Researcher: How does a binder grip a site made largely of glycine-rich loops, with exposed backbone, a few acidic side chains and little hydrophobic surface? That is the problem posed by this DUF4325 domain-containing protein from Brachyspira.

The target sequence is MKLVKKYIVLYKDFSPSPFGRYRTDSDVSGEVFREDCLIPSLNKYDKITINLDKLDGIGPSFWDEAFAGLIIHKNYTLDEINKKIQFECSDDKFLIKYIKSFMEKASNLVKK

The starting nanobody is EVQLVESGGGLVQAGGSLRLSCVASGIDVGLEWLAWYRQPPGNERDWVATIGLKKTSYADSVKGRFTVSRDNAKNTLYLQMNSLEPEDTATYYCWDDFRSIWGQGTLVTVSS

Structure prediction before any mutation:
Amino acid sequence: MKLVKKYIVLYKDFSPSPFGRYRTDSDVSGEVFREDCLIPSLNKYDKITINLDKLDGIGPSFWDEAFAGLIIHKNYTLDEINKKIQFECSDDKFLIKYIKSFMEKASNLVKK
Amino acid sequence: EVQLVESGGGLVQAGGSLRLSCVASGIDVGLEWLAWYRQPPGNERDWVATIGLKKTSYADSVKGRFTVSRDNAKNTLYLQMNSLEPEDTATYYCWDDFRSIWGQGTLVTVSS
Repeated sequence: MKLVKKYIVLYKDFSPSPFGRYRTDSDVSGEVFREDCLIPSLNKYDKITINLDKLDGIGPSFWDEAFAGLIIHKNYTLDEINKKIQFECSDDKFLIKYIKSFMEKASNLVKK
Repeated sequence: EVQLVESGGGLVQAGGSLRLSCVASGIDVGLEWLAWYRQPPGNERDWVATIGLKKTSYADSVKGRFTVSRDNAKNTLYLQMNSLEPEDTATYYCWDDFRSIWGQGTLVTVSS
């Protein structure tokens, strides 16, 4: 049975300070979030909203591995991600565009 | 080969100041996304400050007291710590986000 919607507050539900790319970097890295939180939620729910409020100082490697890693490592397409994942961020209007830029680059790299 | 070497830690009284250094080799500090983290005794590493290409960011607990900066001629990242509190006691680490590299750490002890 697949549920309709899930709401994730990254700051509260995962970490107030995610960092690093791989599991060996930290327990709150991009790989950890992708594999242990994102993919299980994508399998269980039709749509996921991820709230990004209160996050500051998060490195590019976290965003790249967590979200672009869906395309590079897990065979998602950018269209699938855009249908299934919605971002919210009220305190940094450029963060969503920043994250999407990693996914767009990854999508271009995997196309012929 | 990339290396990050922190120094400048020590014992300081509450209310005092200390400047930490992170000397880099194998990268250009002026072109990198670098951060300071700290690990209090018996606890996980916490984010302190980040210096990216366009933006510096600070954890709420250190805003107004700590300043991150670079000296490109010395290829060094600095953390100026003012108005130190016992809660700032930790081993402080420099982090290169792109390469997932930590320094060895420098211990700061703040006595009451």

Modeller: The structures and binding effects are all predicted, so they may be mistaken. Numbering runs sequentially along each chain, with no antibody scheme. Each design is built on the incumbent, the best so far, and compared with it.

Researcher: The binder's Trp33, in CDR1, lies against the target's Gly57, Ile58, Gly59 and Pro60. Does W33A make the nanobody stickier?

Modeller: No, it is predicted to be far less sticky, and no reliable bound arrangement emerges. Glycines leave the backbone open to a flat ring, and alanine's methyl group probably covers too little of it.

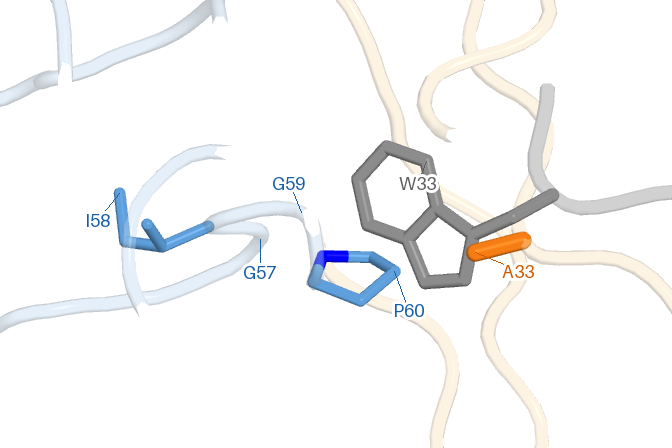
W33A beside the target's Gly57 to Pro60, with the old side chain gray, the new one orange and target residues blue. Only one of the repeated predictions is pictured each time, with dashes for its possible hydrogen bonds; a bond that most other predictions lack is treated as absent in the text.

Researcher: In CDR2, Ser57 hydrogen-bonds to the target's Asp56. Explain what S57V does to binding.

Modeller: It impairs predicted binding. Valine rests against the target's Asp56 and Gly57 but cannot supply the hydrogen bond, and the binder's Trp33 loses touch with the target's Gly57 and Ile58. Nonpolar contact seems a poor substitute beside a carboxylate.

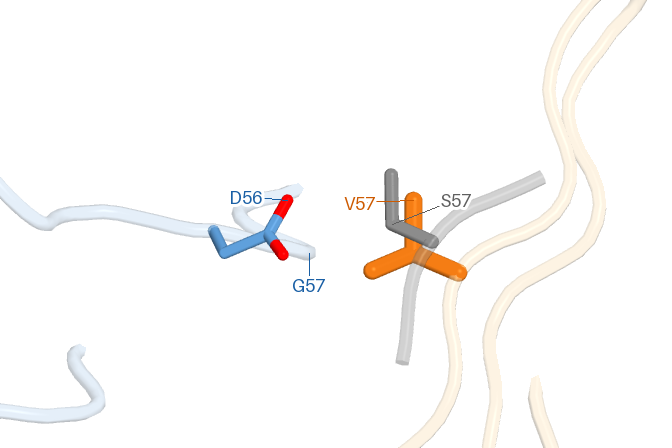
S57V with the target's Asp56 and Gly57.

Researcher: Ser100, in CDR3, hydrogen-bonds to the target's Asp25. Does S100I disrupt association?

Modeller: Yes, modelled association is severely disrupted, leaving the binder's placement uncertain. Isoleucine likely puts greasy bulk where the aspartate needs a hydrogen-bond donor.

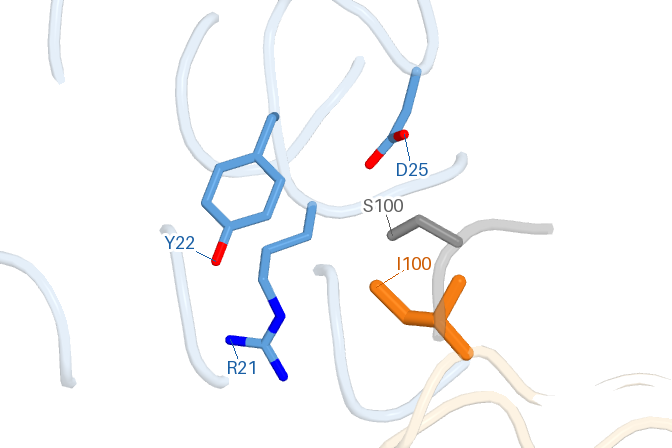
S100I near the target's Arg21, Tyr22 and Asp25.

Researcher: Asp97, also in CDR3, sits against the target's Gly59, Pro60 and Ser61, hydrogen-bonding to that serine's side chain and backbone. Describe the consequence of D97A.

Modeller: Decline, and a large one in the prediction, with no dependable complex. The target's Pro60 and Ser61 lie in a helix just after a loop. A carboxylate is well suited to capping exposed backbone NH groups in such a place, which alanine cannot do.

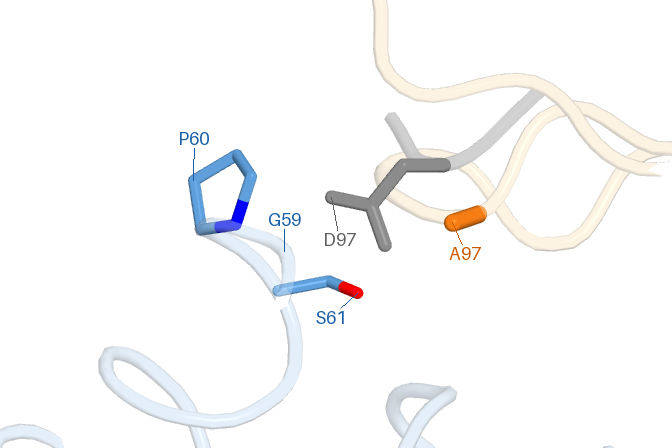
D97A facing the target's Gly59, Pro60 and Ser61.

Researcher: Back to the binder's Ser100 and its bond to the target's Asp25. Does S100H improve affinity?

Modeller: No, predicted affinity drops, and the docking is uncertain. Histidine can donate a hydrogen bond, but its ring may be too large or wrongly angled here.

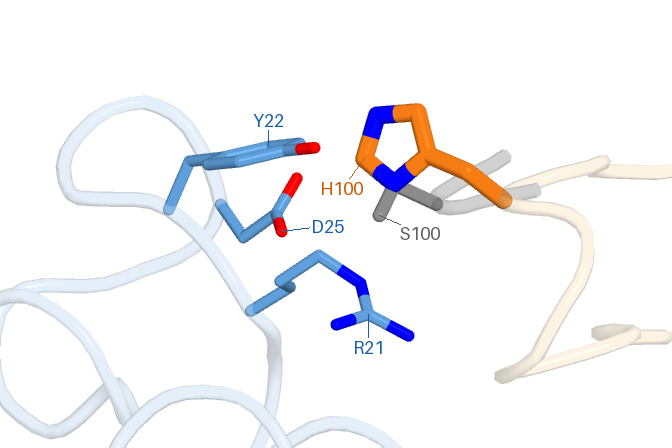
S100H alongside the target's Arg21, Tyr22 and Asp25.

Researcher: Tyr58, in CDR2, only grazes the target's Asp56. Is the binder stickier with Y58F?

Modeller: No, it is modelled as about equally sticky. Phenylalanine makes the same glancing contact, so the hydroxyl appears to contribute little. The starting design remains the incumbent.

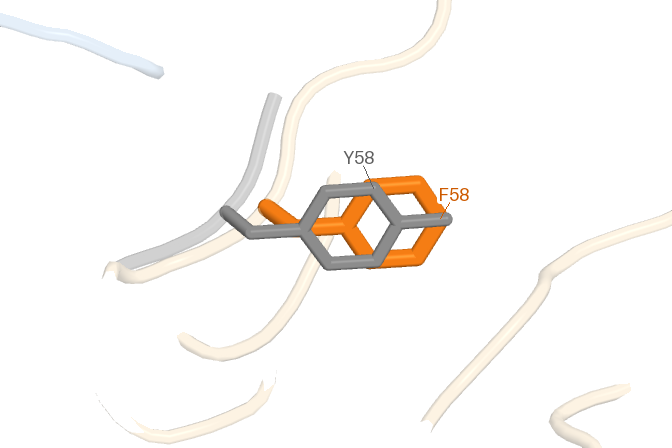
Y58F, with no target residue near enough to draw.

Researcher: Lys55, in CDR2, forms a salt bridge with the target's Asp56, while the binder's Asp97 holds the target's Ser61. What does K55S/D97L do to binding?

Modeller: It greatly impairs predicted binding, and no convincing complex forms. A charge pair and the carboxylate's hydrogen bonds are removed together, so the blame cannot be divided.

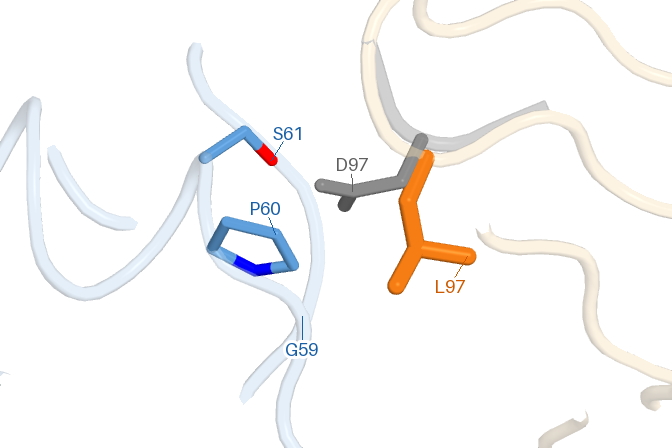
D97L overlaid on the incumbent's pose, with the target's Gly59, Pro60 and Ser61.

Researcher: Does D97Y alone, replacing the binder's partner for the target's Ser61, disrupt association?

Modeller: Yes, severely in the prediction, with no trustworthy placement. Tyrosine has a hydroxyl, but its long, uncharged side chain probably cannot reproduce aspartate's close fit.

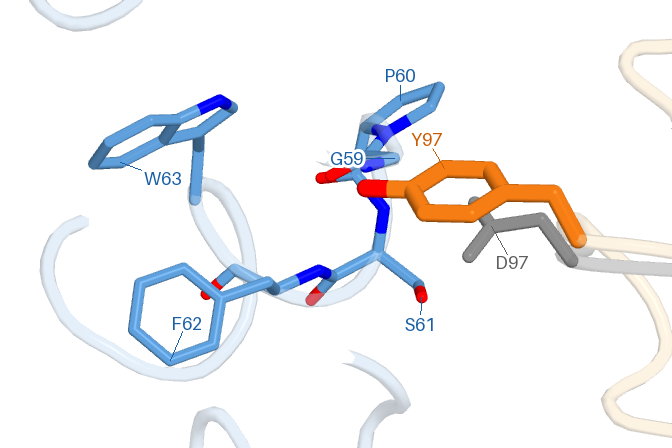
D97Y overlaid on the incumbent's pose, with the target's Gly59 to Trp63.

Researcher: Thr50, in CDR2, brushes the target's Gly57, and the binder's Asp97 bonds to the target's Ser61. What follows from T50N/D97E?

Modeller: Decline. The predicted loss is large and the binding geometry unresolved. Glutamate keeps the charge but adds a methylene, so reach may matter, although the swap at 50 could also be responsible.

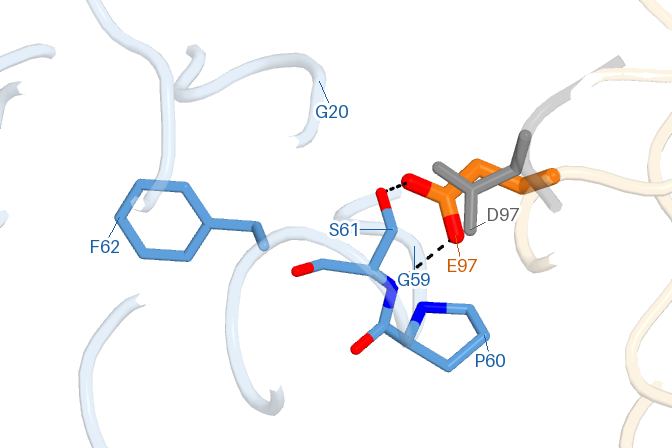
D97E with the target's Gly20 and Gly59 to Phe62.

Researcher: Does W33D improve affinity, replacing the binder's ring on the target's Gly57 to Pro60?

Modeller: No, computed affinity drops steeply, without a credible docked structure. Aspartate lacks the broad flat face, and would presumably be costly to strip of water against this uncharged stretch.

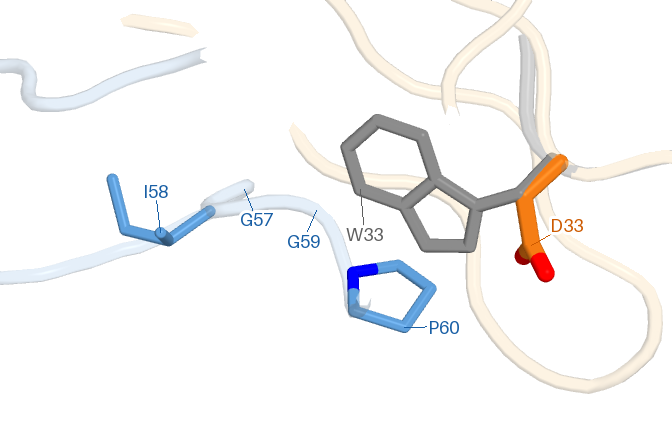
W33D beside the target's Gly57 to Pro60.

Researcher: K55L/D97R changes the binder's partners for the target's Asp56 and Ser61. Does it make the nanobody stickier?

Modeller: No, far less sticky by prediction, with no settled binding mode. Leucine cannot form the salt bridge, and arginine brings a donor where an acceptor seems needed. Either could hurt.

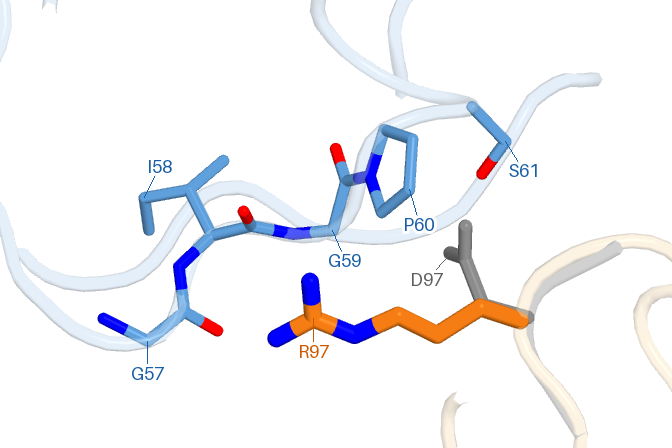
D97R overlaid on the incumbent's pose, with the target's Gly57 to Ser61.

Researcher: Explain the effect of D97R/S100F, at the two CDR3 residues that hydrogen-bond to the target's Ser61 and Asp25.

Modeller: It heavily impairs modelled binding, and the binder finds no clear seat. Both short polar side chains become bulky ones, probably sacrificing both attachments, though their shares are unknown.

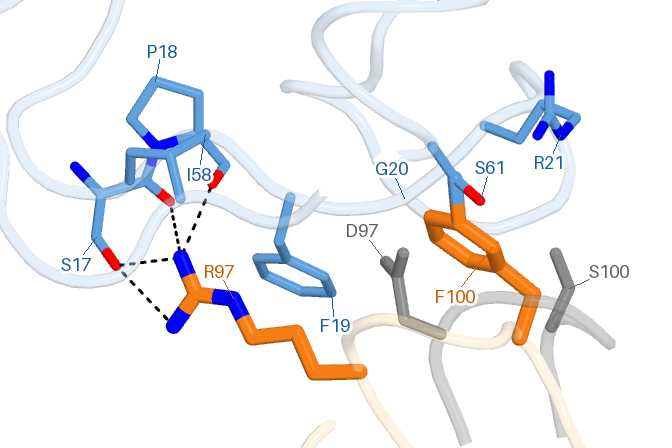
D97R/S100F among the target's Ser17 to Arg21, Ile58 and Ser61.

Researcher: Leu31, in CDR1, has no persistent target contact, and the binder's Ser100 bonds to the target's Asp25. Does L31D/S100N disrupt association?

Modeller: No, predicted association is promoted, and this design becomes the incumbent. Asn100 keeps the hydrogen bond and also nestles against Asp25, while Asp31 makes no steady contact. The binder's Trp95 shifts from the target's Asp25 to its Phe19. A compact amide plausibly suits that carboxylate, but neither swap is seen alone, so neither can claim the gain.

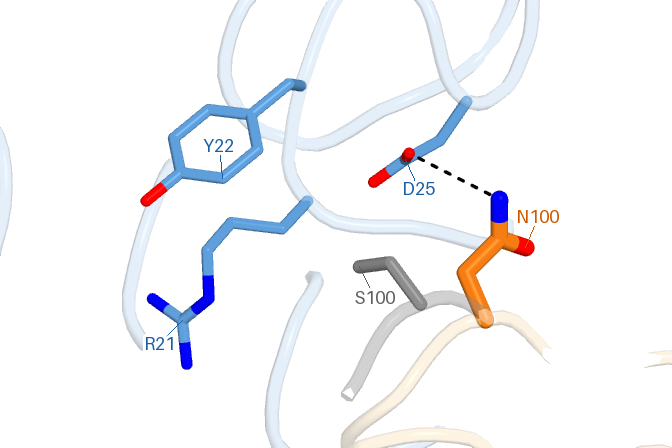
S100N near the target's Arg21, Tyr22 and Asp25.

Researcher: In this incumbent, the binder's Thr50 touches the target's Gly57 and hydrogen-bonds to its backbone, while the binder's Asn100 holds the target's Asp25. A verdict on T50I/N100Y?

Modeller: Decline, predicted to be large, with no reliable complex. Isoleucine lacks threonine's hydroxyl, and tyrosine may be too big for position 100. The two effects cannot be separated.

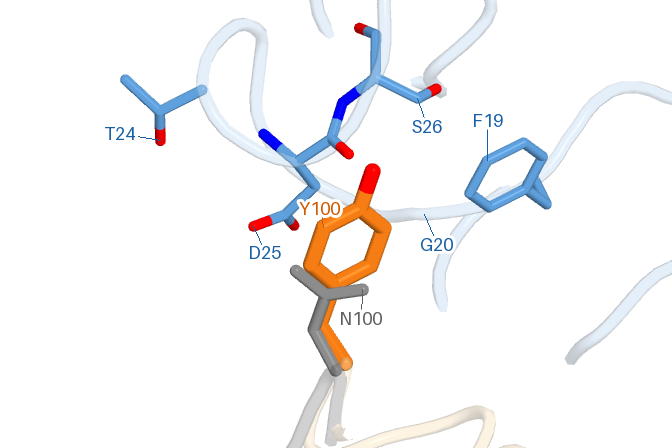
N100Y overlaid on the incumbent's pose, with the target's Phe19, Gly20 and Thr24 to Ser26.

Researcher: The binder's Trp33 still covers the target's Gly57 to Pro60. Does W33L improve affinity?

Modeller: No, predicted affinity falls sharply and the docking becomes doubtful. Hydrophobicity alone seems insufficient, perhaps because branched leucine cannot lie flat along the backbone.

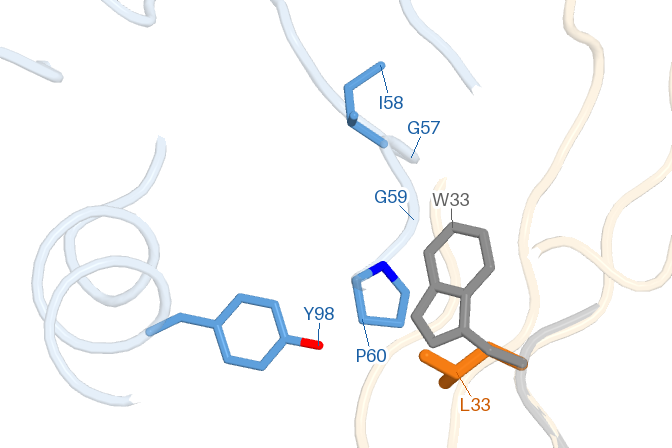
W33L overlaid on the incumbent's pose, with the target's Gly57 to Pro60 and Tyr98.

Researcher: The binder's Phe98, in CDR3, just skims the target's Ser61. Does F98K make it stickier?

Modeller: Yes, it is predicted to be stickier, and Lys98 joins Asp31 and Asn100 in the incumbent. Lysine also only skims Ser61, so the contacts do not explain the gain. A charged side chain may simply suit an exposed position.

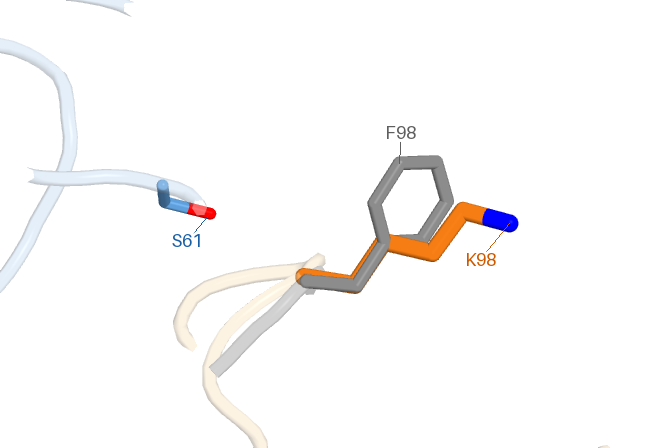
F98K with the target's Ser61.

Researcher: Trp95, in CDR3, now rests on the target's Phe19 and Gly20, and the binder's Lys98 lightly touches the target's Ser61. What does W95N/K98H do to binding?

Modeller: It strongly impairs predicted binding, leaving no dependable arrangement. Losing the aromatic packing on Phe19 is a plausible cause, but histidine's part is unknown.

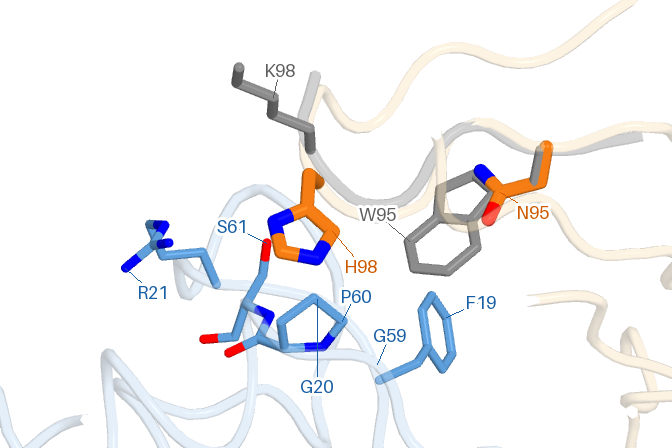
W95N/K98H overlaid on the incumbent's pose, with the target's Phe19 to Arg21 and Gly59 to Ser61.

Researcher: The binder's Tyr58 and Lys98 sit at the fringe, grazing the target's Asp56 and Ser61 respectively. Does Y58R/K98W disrupt association?

Modeller: Yes, modelled association is disrupted. Arg58 has no steady contact, while Trp98 spreads over the target's Pro60, Ser61, Asp64 and Phe102. Meanwhile the binder loses Thr50's hydrogen bond to Gly57, the bond from Asp97's backbone to Ser61, and Asn100's packing on Asp25. The large ring may nudge the binder out of register, though the arginine could contribute. More contact at one position need not mean a better interface.

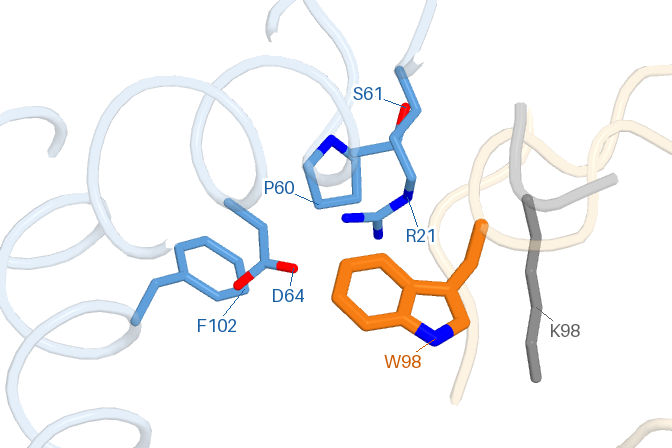
K98W with the target's Arg21, Pro60, Ser61, Asp64 and Phe102.

Researcher: In the incumbent, the binder's Trp33 now lies on the target's Gly59 and Pro60. Describe W33F.

Modeller: Improvement, according to the prediction, and the swap is kept. Phe33 covers the target's Ile58 as well as Gly59 and Pro60. Given the results with alanine, aspartate and leucine, a flat aromatic face seems to be the requirement, and the smaller ring may fit more snugly.

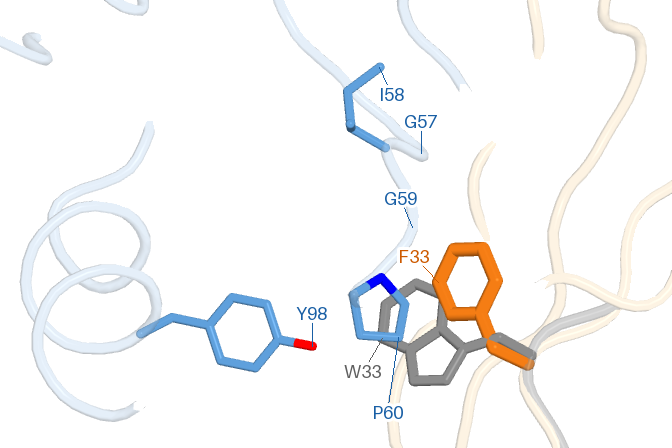
W33F beside the target's Gly57 to Pro60 and Tyr98.

Researcher: Which design comes out best overall?

Modeller: That one, carrying L31D/W33F/F98K/S100N. It is predicted to bind far better than the start, with a confidently modelled interface.

Its sequence is EVQLVESGGGLVQAGGSLRLSCVASGIDVGDEFLAWYRQPPGNERDWVATIGLKKTSYADSVKGRFTVSRDNAKNTLYLQMNSLEPEDTATYYCWDDKRNIWGQGTLVTVSS

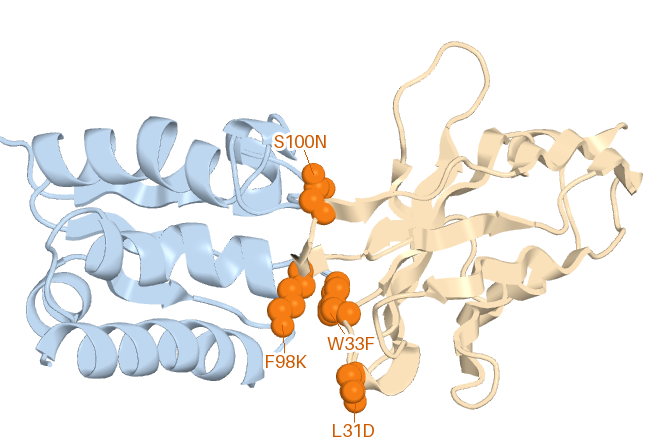
The whole final complex, with the target pale blue, the binder pale orange and the side chains that differ from the start as orange spheres.

Researcher: So what does this target want from a binder?

Modeller: The predictions favor aromatic packing framed by short, well-placed polar groups. Binder position 33 needs a ring, preferably phenylalanine, over the target's Ile58 to Pro60. Position 97 favors aspartate, hydrogen-bonded to the target's Ser61, and every design replacing it fares far worse. Position 100 favors a small donor for the target's Asp25, with asparagine in the best design.

In CDR2, Ser57 hydrogen-bonds to the target's Asp56, Lys55 pairs with its Asp56 and Asp92, and Thr50 bonds to its Gly57 backbone. The binder's Trp95 packs on the target's Phe19. The evidence for Lys55, Thr50 and Trp95 is weaker, since they change only in paired swaps. The framework contributes too, though it is never varied: Tyr37 and Trp102 also meet the target's Phe19, and Trp47 lies on its Asp56 and Gly57.

At the rim, the predictions prefer lysine to phenylalanine at binder position 98. They argue against non-aromatic residues at 33, bulky ones at 97 or 100, and trading hydrogen bonds to the target's aspartates for hydrophobic contact.